Interviewer: What chemical problem does this site pose?

Designer: The target, an acyl carrier protein from Sporomusaceae, mixes exposed hydrophobic side chains with serines and acidic groups. An antibody has to cover the greasy parts while leaving the polar ones a partner or access to water. All structures and binding changes here are computed predictions, not measurements.

Interviewer: The target sequence is: MDVNEIEKVIRGILAERVPGLKAEDIAPQAELSSLGLDSLAFSWVLADMEEAFDIVMQGSDILHLKTLAAAVEYVAKRLQKA

The starting antibody Fv is: VH: QVQLLESGAELARPGASVKLSCKASGYTFTDYYIQWVRQRPGQGLEWIGAIDLSYGVARYSQKFKGKATLTADTSSSTASMQLSSLASEDSAVYYCARTDLDNDYWGQGTSVTVSS VL: DIQMTQSPSSLSASLGGKVTITCKANQDIRKHVAWYQHKPGKGPRLLIYYGFIPISGISSRFSGSGSGRDYSFSISNLEPEDAATYYCLQVYNESPTFGGGTKLEIK

Numbering runs sequentially along each chain, not by an antibody scheme. The first candidate is light-chain H32→L. The histidine touches target S43, L46 and A47, and hydrogen-bonds to E50 and the S43 backbone. Does the swap sacrifice binding strength?

Designer: No, predicted strength improves, and the swap is kept. Leucine lies against target S43, W44 and A47, while light-chain R30 gains a salt bridge to target E51. Nonpolar cover here may be worth more than the histidine's hydrogen bonds.

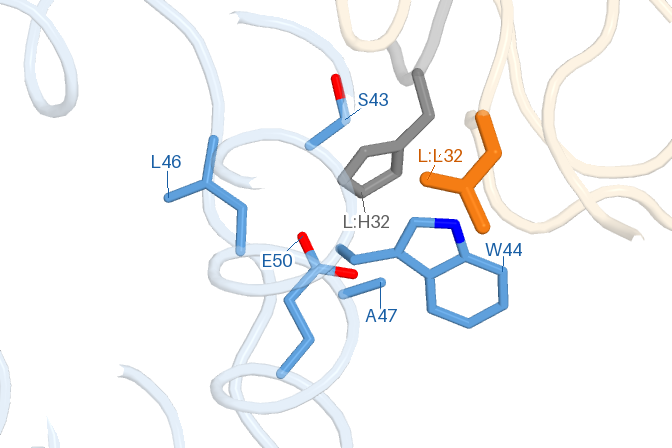
Light-chain H32→L beside target S43, W44, A47 and E50, with the old side chain gray, the new one orange and target residues blue. Here and below, any dashes link polar atoms that lie close in one sampled model; a bond that most other predictions lack is treated as absent in the text.

Interviewer: Next is heavy-chain D31→K + light-chain V91→I. The aspartate grazes target G36; the valine touches target L40 and hydrogen-bonds through its backbone to W44. Favourable or unfavourable?

Designer: Favourable, as modelled, and both carry forward. Isoleucine keeps the valine's contacts, and lysine only skims target S34 and G36. A fuller fit or a better charge match to this acidic target could explain it, but neither swap is isolated.

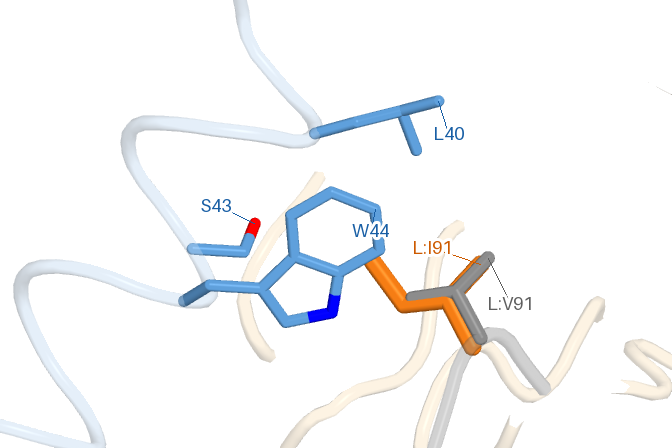
Light-chain V91→I beside target L40, S43 and W44.

Interviewer: Take heavy-chain A58→T + T99→S. The alanine has no lasting target contact, and the threonine just brushes target D38 and S39. Which way does affinity move?

Designer: Predicted affinity stays about where it is, as do the contacts. Neither swap is kept.

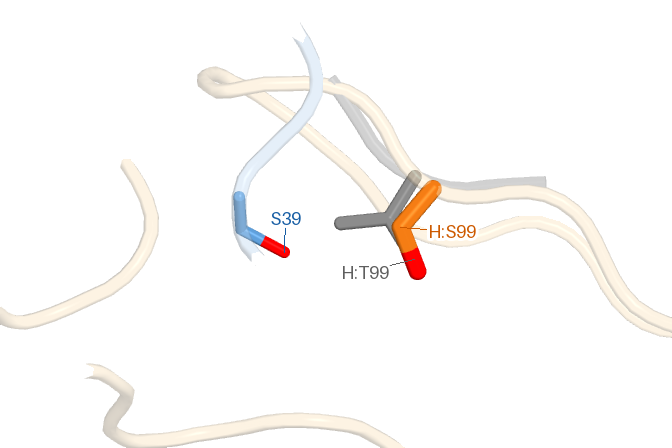
Heavy-chain T99→S beside target S39.

Interviewer: In light-chain L32→E + P54→L, the leucine being replaced covers target S43, W44 and A47, and the proline meets target L63. Is the binder improved?

Designer: It appears not; predicted binding is far worse than for the best design so far. No reliable arrangement of the complex emerges, so there are no new contacts to read. A carboxylate near target E50 is a plausible liability, though losing the proline may also matter.

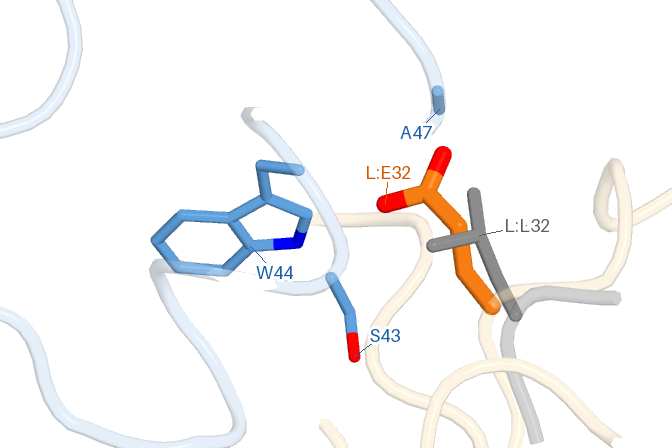
Light-chain L32→E with target S43, W44 and A47.

Interviewer: Light-chain Y50 rests against target S43, L46, A47 and M57 and hydrogen-bonds to E50. Does Y50→L sacrifice strength?

Designer: Yes, computed strength falls. The antibody shifts, leucine meets target F42 and I62, and light-chain K31 loses its salt bridge to target E50. Tyrosine's broad ring and polar tip probably help hold the antibody in place.

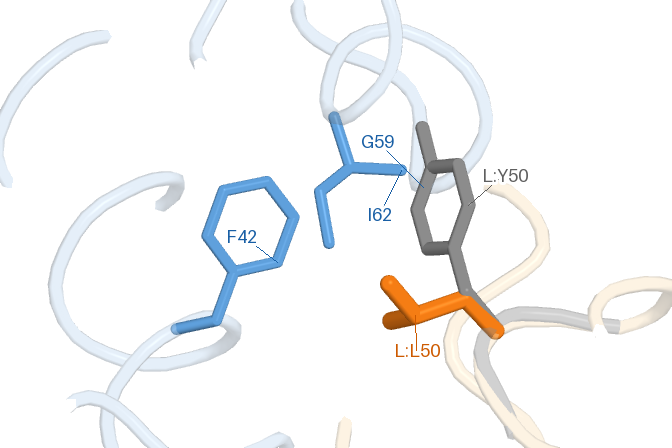
Light-chain Y50→L near target F42, G59 and I62, with the old binder laid onto the new pose.

Interviewer: Consider heavy-chain L101→I + light-chain Y50→H. The leucine touches target S33, L37, D38 and F42, and the tyrosine has the contacts just described. Is the pair favourable or unfavourable?

Designer: Unfavourable, by prediction. Histidine keeps much of the tyrosine's footprint, including the bond to target E50, but loses M57; isoleucine loses target D38. Reduced coverage at either position could be responsible.

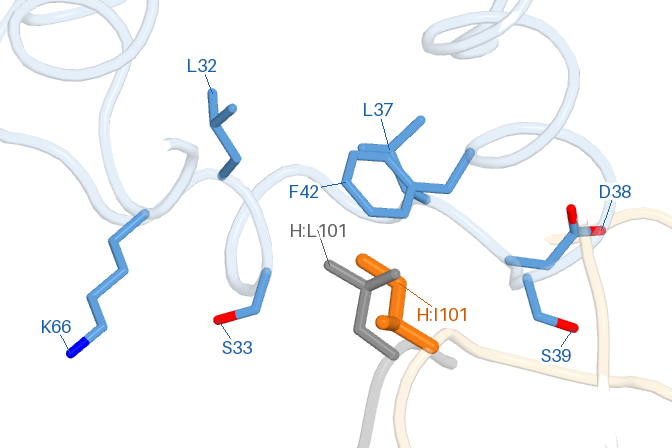
Heavy-chain L101→I among target S33, L37, D38 and F42.

Interviewer: Heavy-chain L101→F + light-chain L32→M replaces that same leucine and the one over target S43, W44 and A47. Where does affinity go?

Designer: Sharply downward, in the prediction. Phenylalanine meets target L32, F42 and K66, leaving S33, L37 and D38, and methionine retains only target W44. Both are hydrophobic, which suggests that shape matters too, though the blame can't be divided.

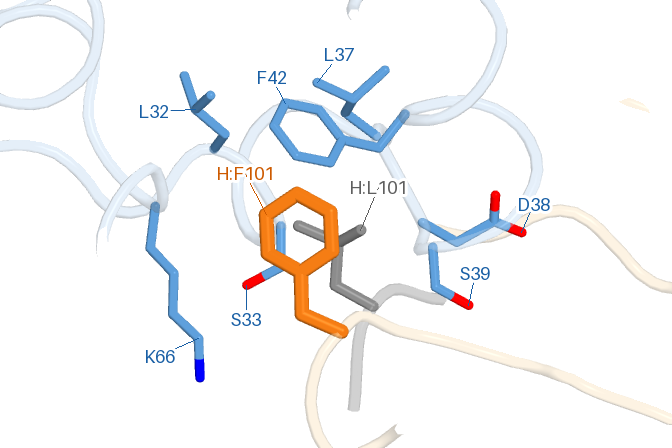
Heavy-chain L101→F among target L32, S33, L37, F42 and K66.

Interviewer: Light-chain Y50→N puts a small amide where the ring spans target S43, L46, A47 and M57. Does that improve the binder?

Designer: It appears not; modelled binding worsens. The antibody shifts, with asparagine touching target F42 and bonding to the G59 backbone, while heavy-chain L101 loses target L37 and F42. A short polar group seems unable to replace the ring, so tyrosine stays.

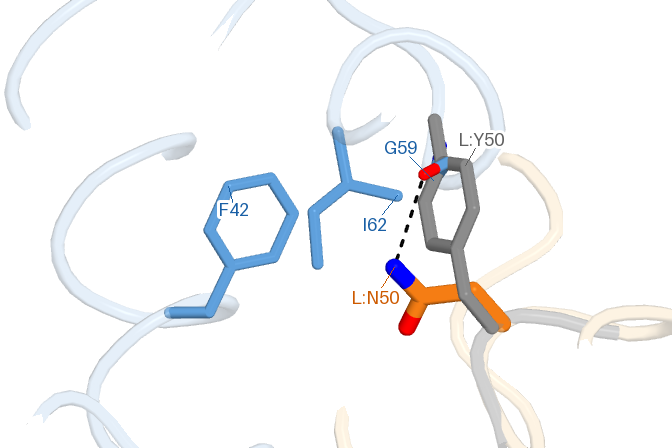
Light-chain Y50→N near target F42, G59 and I62, with the old binder laid onto the new pose.

Interviewer: Now heavy-chain D52→F + L101→P. The aspartate touches target P19, and the leucine target S33, L37, D38 and F42. Is strength sacrificed?

Designer: No, it is predicted to improve, and both swaps join the best design so far. Phenylalanine covers target P19 and G36, and proline meets target S39 and F42. Heavy-chain Y55 gains target G20, and the heavy-chain D100 backbone bonds to target S39. An aromatic face probably suits the target's proline ring better than a carboxylate does, but the gain belongs to the pair.

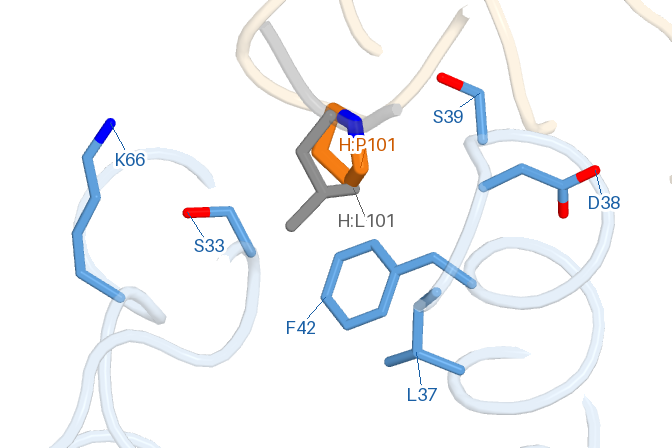
Heavy-chain L101→P among target S33, L37, D38, S39 and F42.

Interviewer: Heavy-chain Y55 now lies over target P19 and G20. Is Y55→N favourable or unfavourable?

Designer: Unfavourable for computed binding. Asparagine hardly reaches either residue, and contacts gained elsewhere don't compensate. This target loop seems to prefer a broad, flat partner.

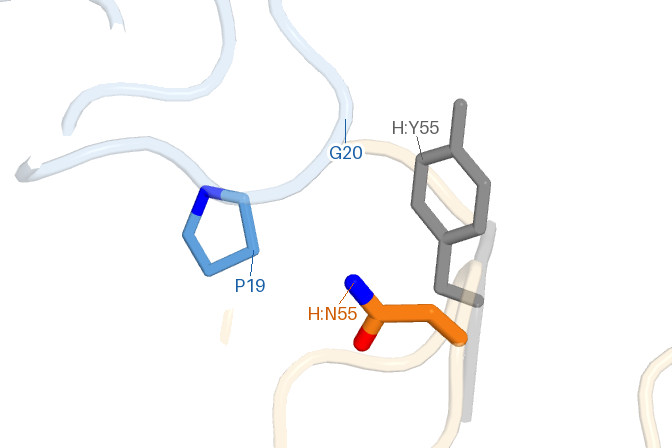
Heavy-chain Y55→N beside target P19 and G20.

Interviewer: What about heavy-chain T99→P + light-chain I55→M? The threonine now shares a backbone-to-backbone hydrogen bond with target S39, which the isoleucine only grazes. Which direction does affinity take?

Designer: Downward, as predicted. Proline meets target D38 and methionine target S39, but heavy-chain positions 99 and 100 lose their backbone bonds to that serine. Proline restricts backbone geometry, which may reshape the loop.

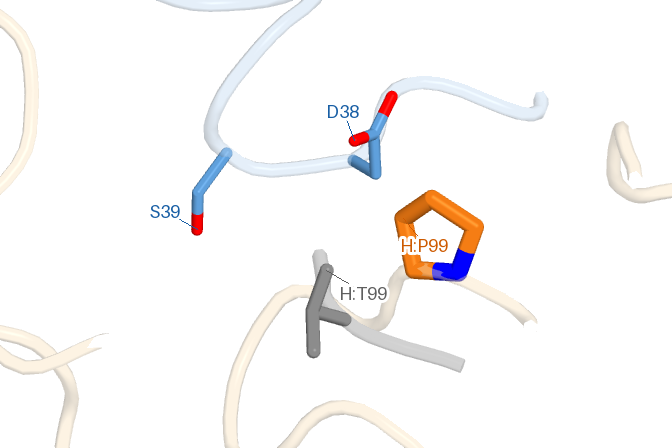
Heavy-chain T99→P beside target D38 and S39.

Interviewer: In heavy-chain T99→P + D100→E, both old residues bond to target S39 through their backbones. Is the binder improved?

Designer: Apparently not; expected binding weakens. Proline only skirts target D38, S39 and L40, and glutamate touches D38. The serine bonds disappear and heavy-chain P101 loses target F42, so the loop probably sits less well.

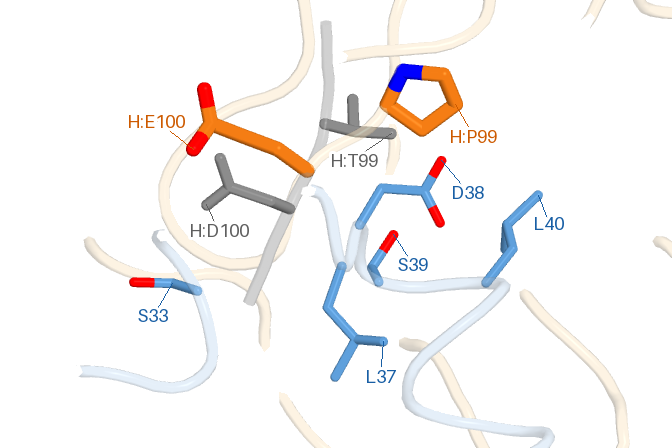
Heavy-chain T99→P + D100→E near target L37, D38, S39 and L40.

Interviewer: And heavy-chain T99→P alone, replacing the threonine bonded to target S39? Does it cost strength?

Designer: Yes, predicted strength drops, so proline is enough to do harm in this setting. It scarcely reaches target D38 and S39, and the backbone bonds to S39 vanish again. Heavy-chain F52 also loses target G36, suggesting a disturbance beyond the loop.

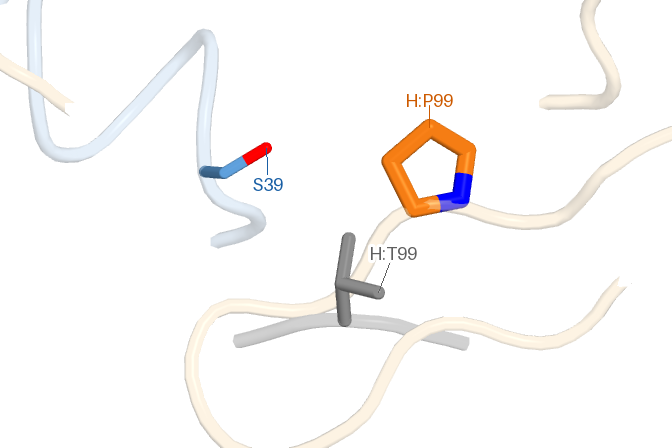
Heavy-chain T99→P beside target S39.

Interviewer: Next is heavy-chain F29→T + T99→P + P101→L. The phenylalanine makes no stable target contact, the threonine bonds to target S39, and the proline touches target S39 and F42. Favourable or unfavourable?

Designer: Favourable in the prediction, and all three carry forward. The new proline sits against target D38 and L40, the restored leucine covers target S33, L37, D38 and F42, and the heavy-chain D100 backbone bonds to target S39. The earlier candidates with heavy-chain P99 all had proline at 101 too, so perhaps the loop accommodates either proline but not both. A contribution from heavy-chain T29 can't be excluded, though contacts wouldn't explain it.

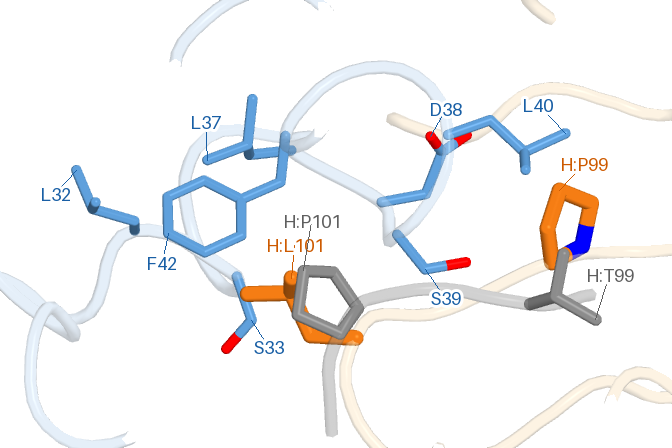
Heavy-chain T99→P + P101→L among target S33, L37, D38, L40 and F42.

Interviewer: Light-chain Y92 has no persistent contact with the target. Which way does Y92→R move affinity?

Designer: Essentially nowhere, as computed, so tyrosine stays. Arginine reaches target W44 while heavy-chain R59 loses it, possibly an even trade.

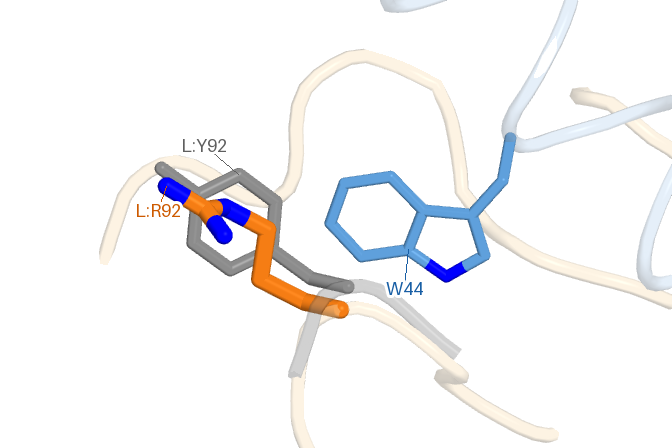
Light-chain Y92→R beside target W44.

Interviewer: Heavy-chain D100 holds target S39 through backbone hydrogen bonds. Does D100→E improve the binder?

Designer: It appears not; predicted binding is about the same, and aspartate stays. Glutamate makes the same bonds, presumably because they don't involve the side chain.

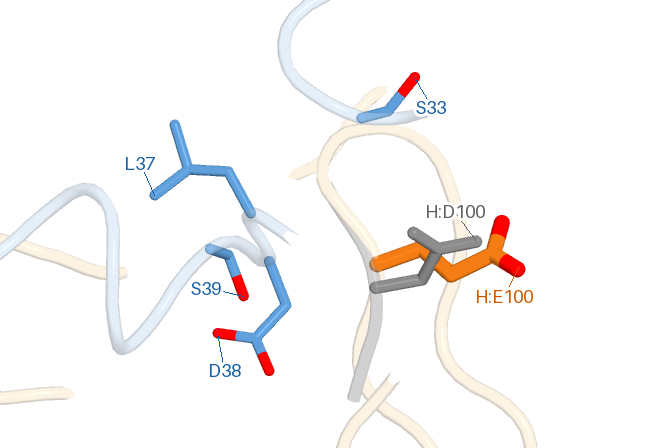
Heavy-chain D100→E near target S33, L37, D38 and S39.

Interviewer: Which design is best overall?

Designer: The one carrying heavy-chain F29→T + D31→K + D52→F + T99→P and light-chain H32→L + V91→I. It is predicted to bind far better than the start, with a confidently modelled interface. Its sequence is: VH: QVQLLESGAELARPGASVKLSCKASGYTTTKYYIQWVRQRPGQGLEWIGAIFLSYGVARYSQKFKGKATLTADTSSSTASMQLSSLASEDSAVYYCARPDLDNDYWGQGTSVTVSS VL: DIQMTQSPSSLSASLGGKVTITCKANQDIRKLVAWYQHKPGKGPRLLIYYGFIPISGISSRFSGSGSGRDYSFSISNLEPEDAATYYCLQIYNESPTFGGGTKLEIK

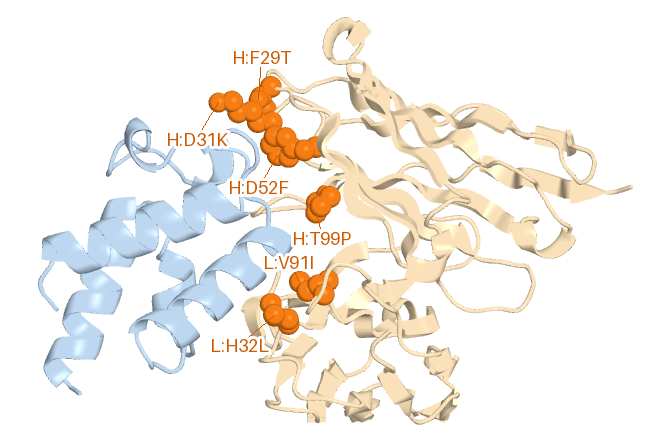
The whole final complex, with the target pale blue, the binder pale orange and side chains that differ from the start as orange spheres.

Interviewer: So what does this target want from a binder?

Designer: Along the target helix bearing S43 and A47, the predictions favor leucine at light-chain 32 and tyrosine at light-chain 50, with light-chain R30 and K31 offering positive charge to target E51 and E50. Light-chain I91 covers target L40. Over target P19 and G20, they favor aromatic faces: heavy-chain Y55 and, less certainly, F52.

Around target S39 and F42, they favor a heavy-chain loop that offers backbone hydrogen bonds from position 100, where either acidic residue serves, and nonpolar contact from 101, best modelled with P99 and L101 together. They argue against prolines at both of those positions and against shrinking either light-chain Y50 or heavy-chain Y55. On evidence from paired swaps only, they also discourage glutamate or methionine at light-chain 32, and phenylalanine or isoleucine at heavy-chain 101.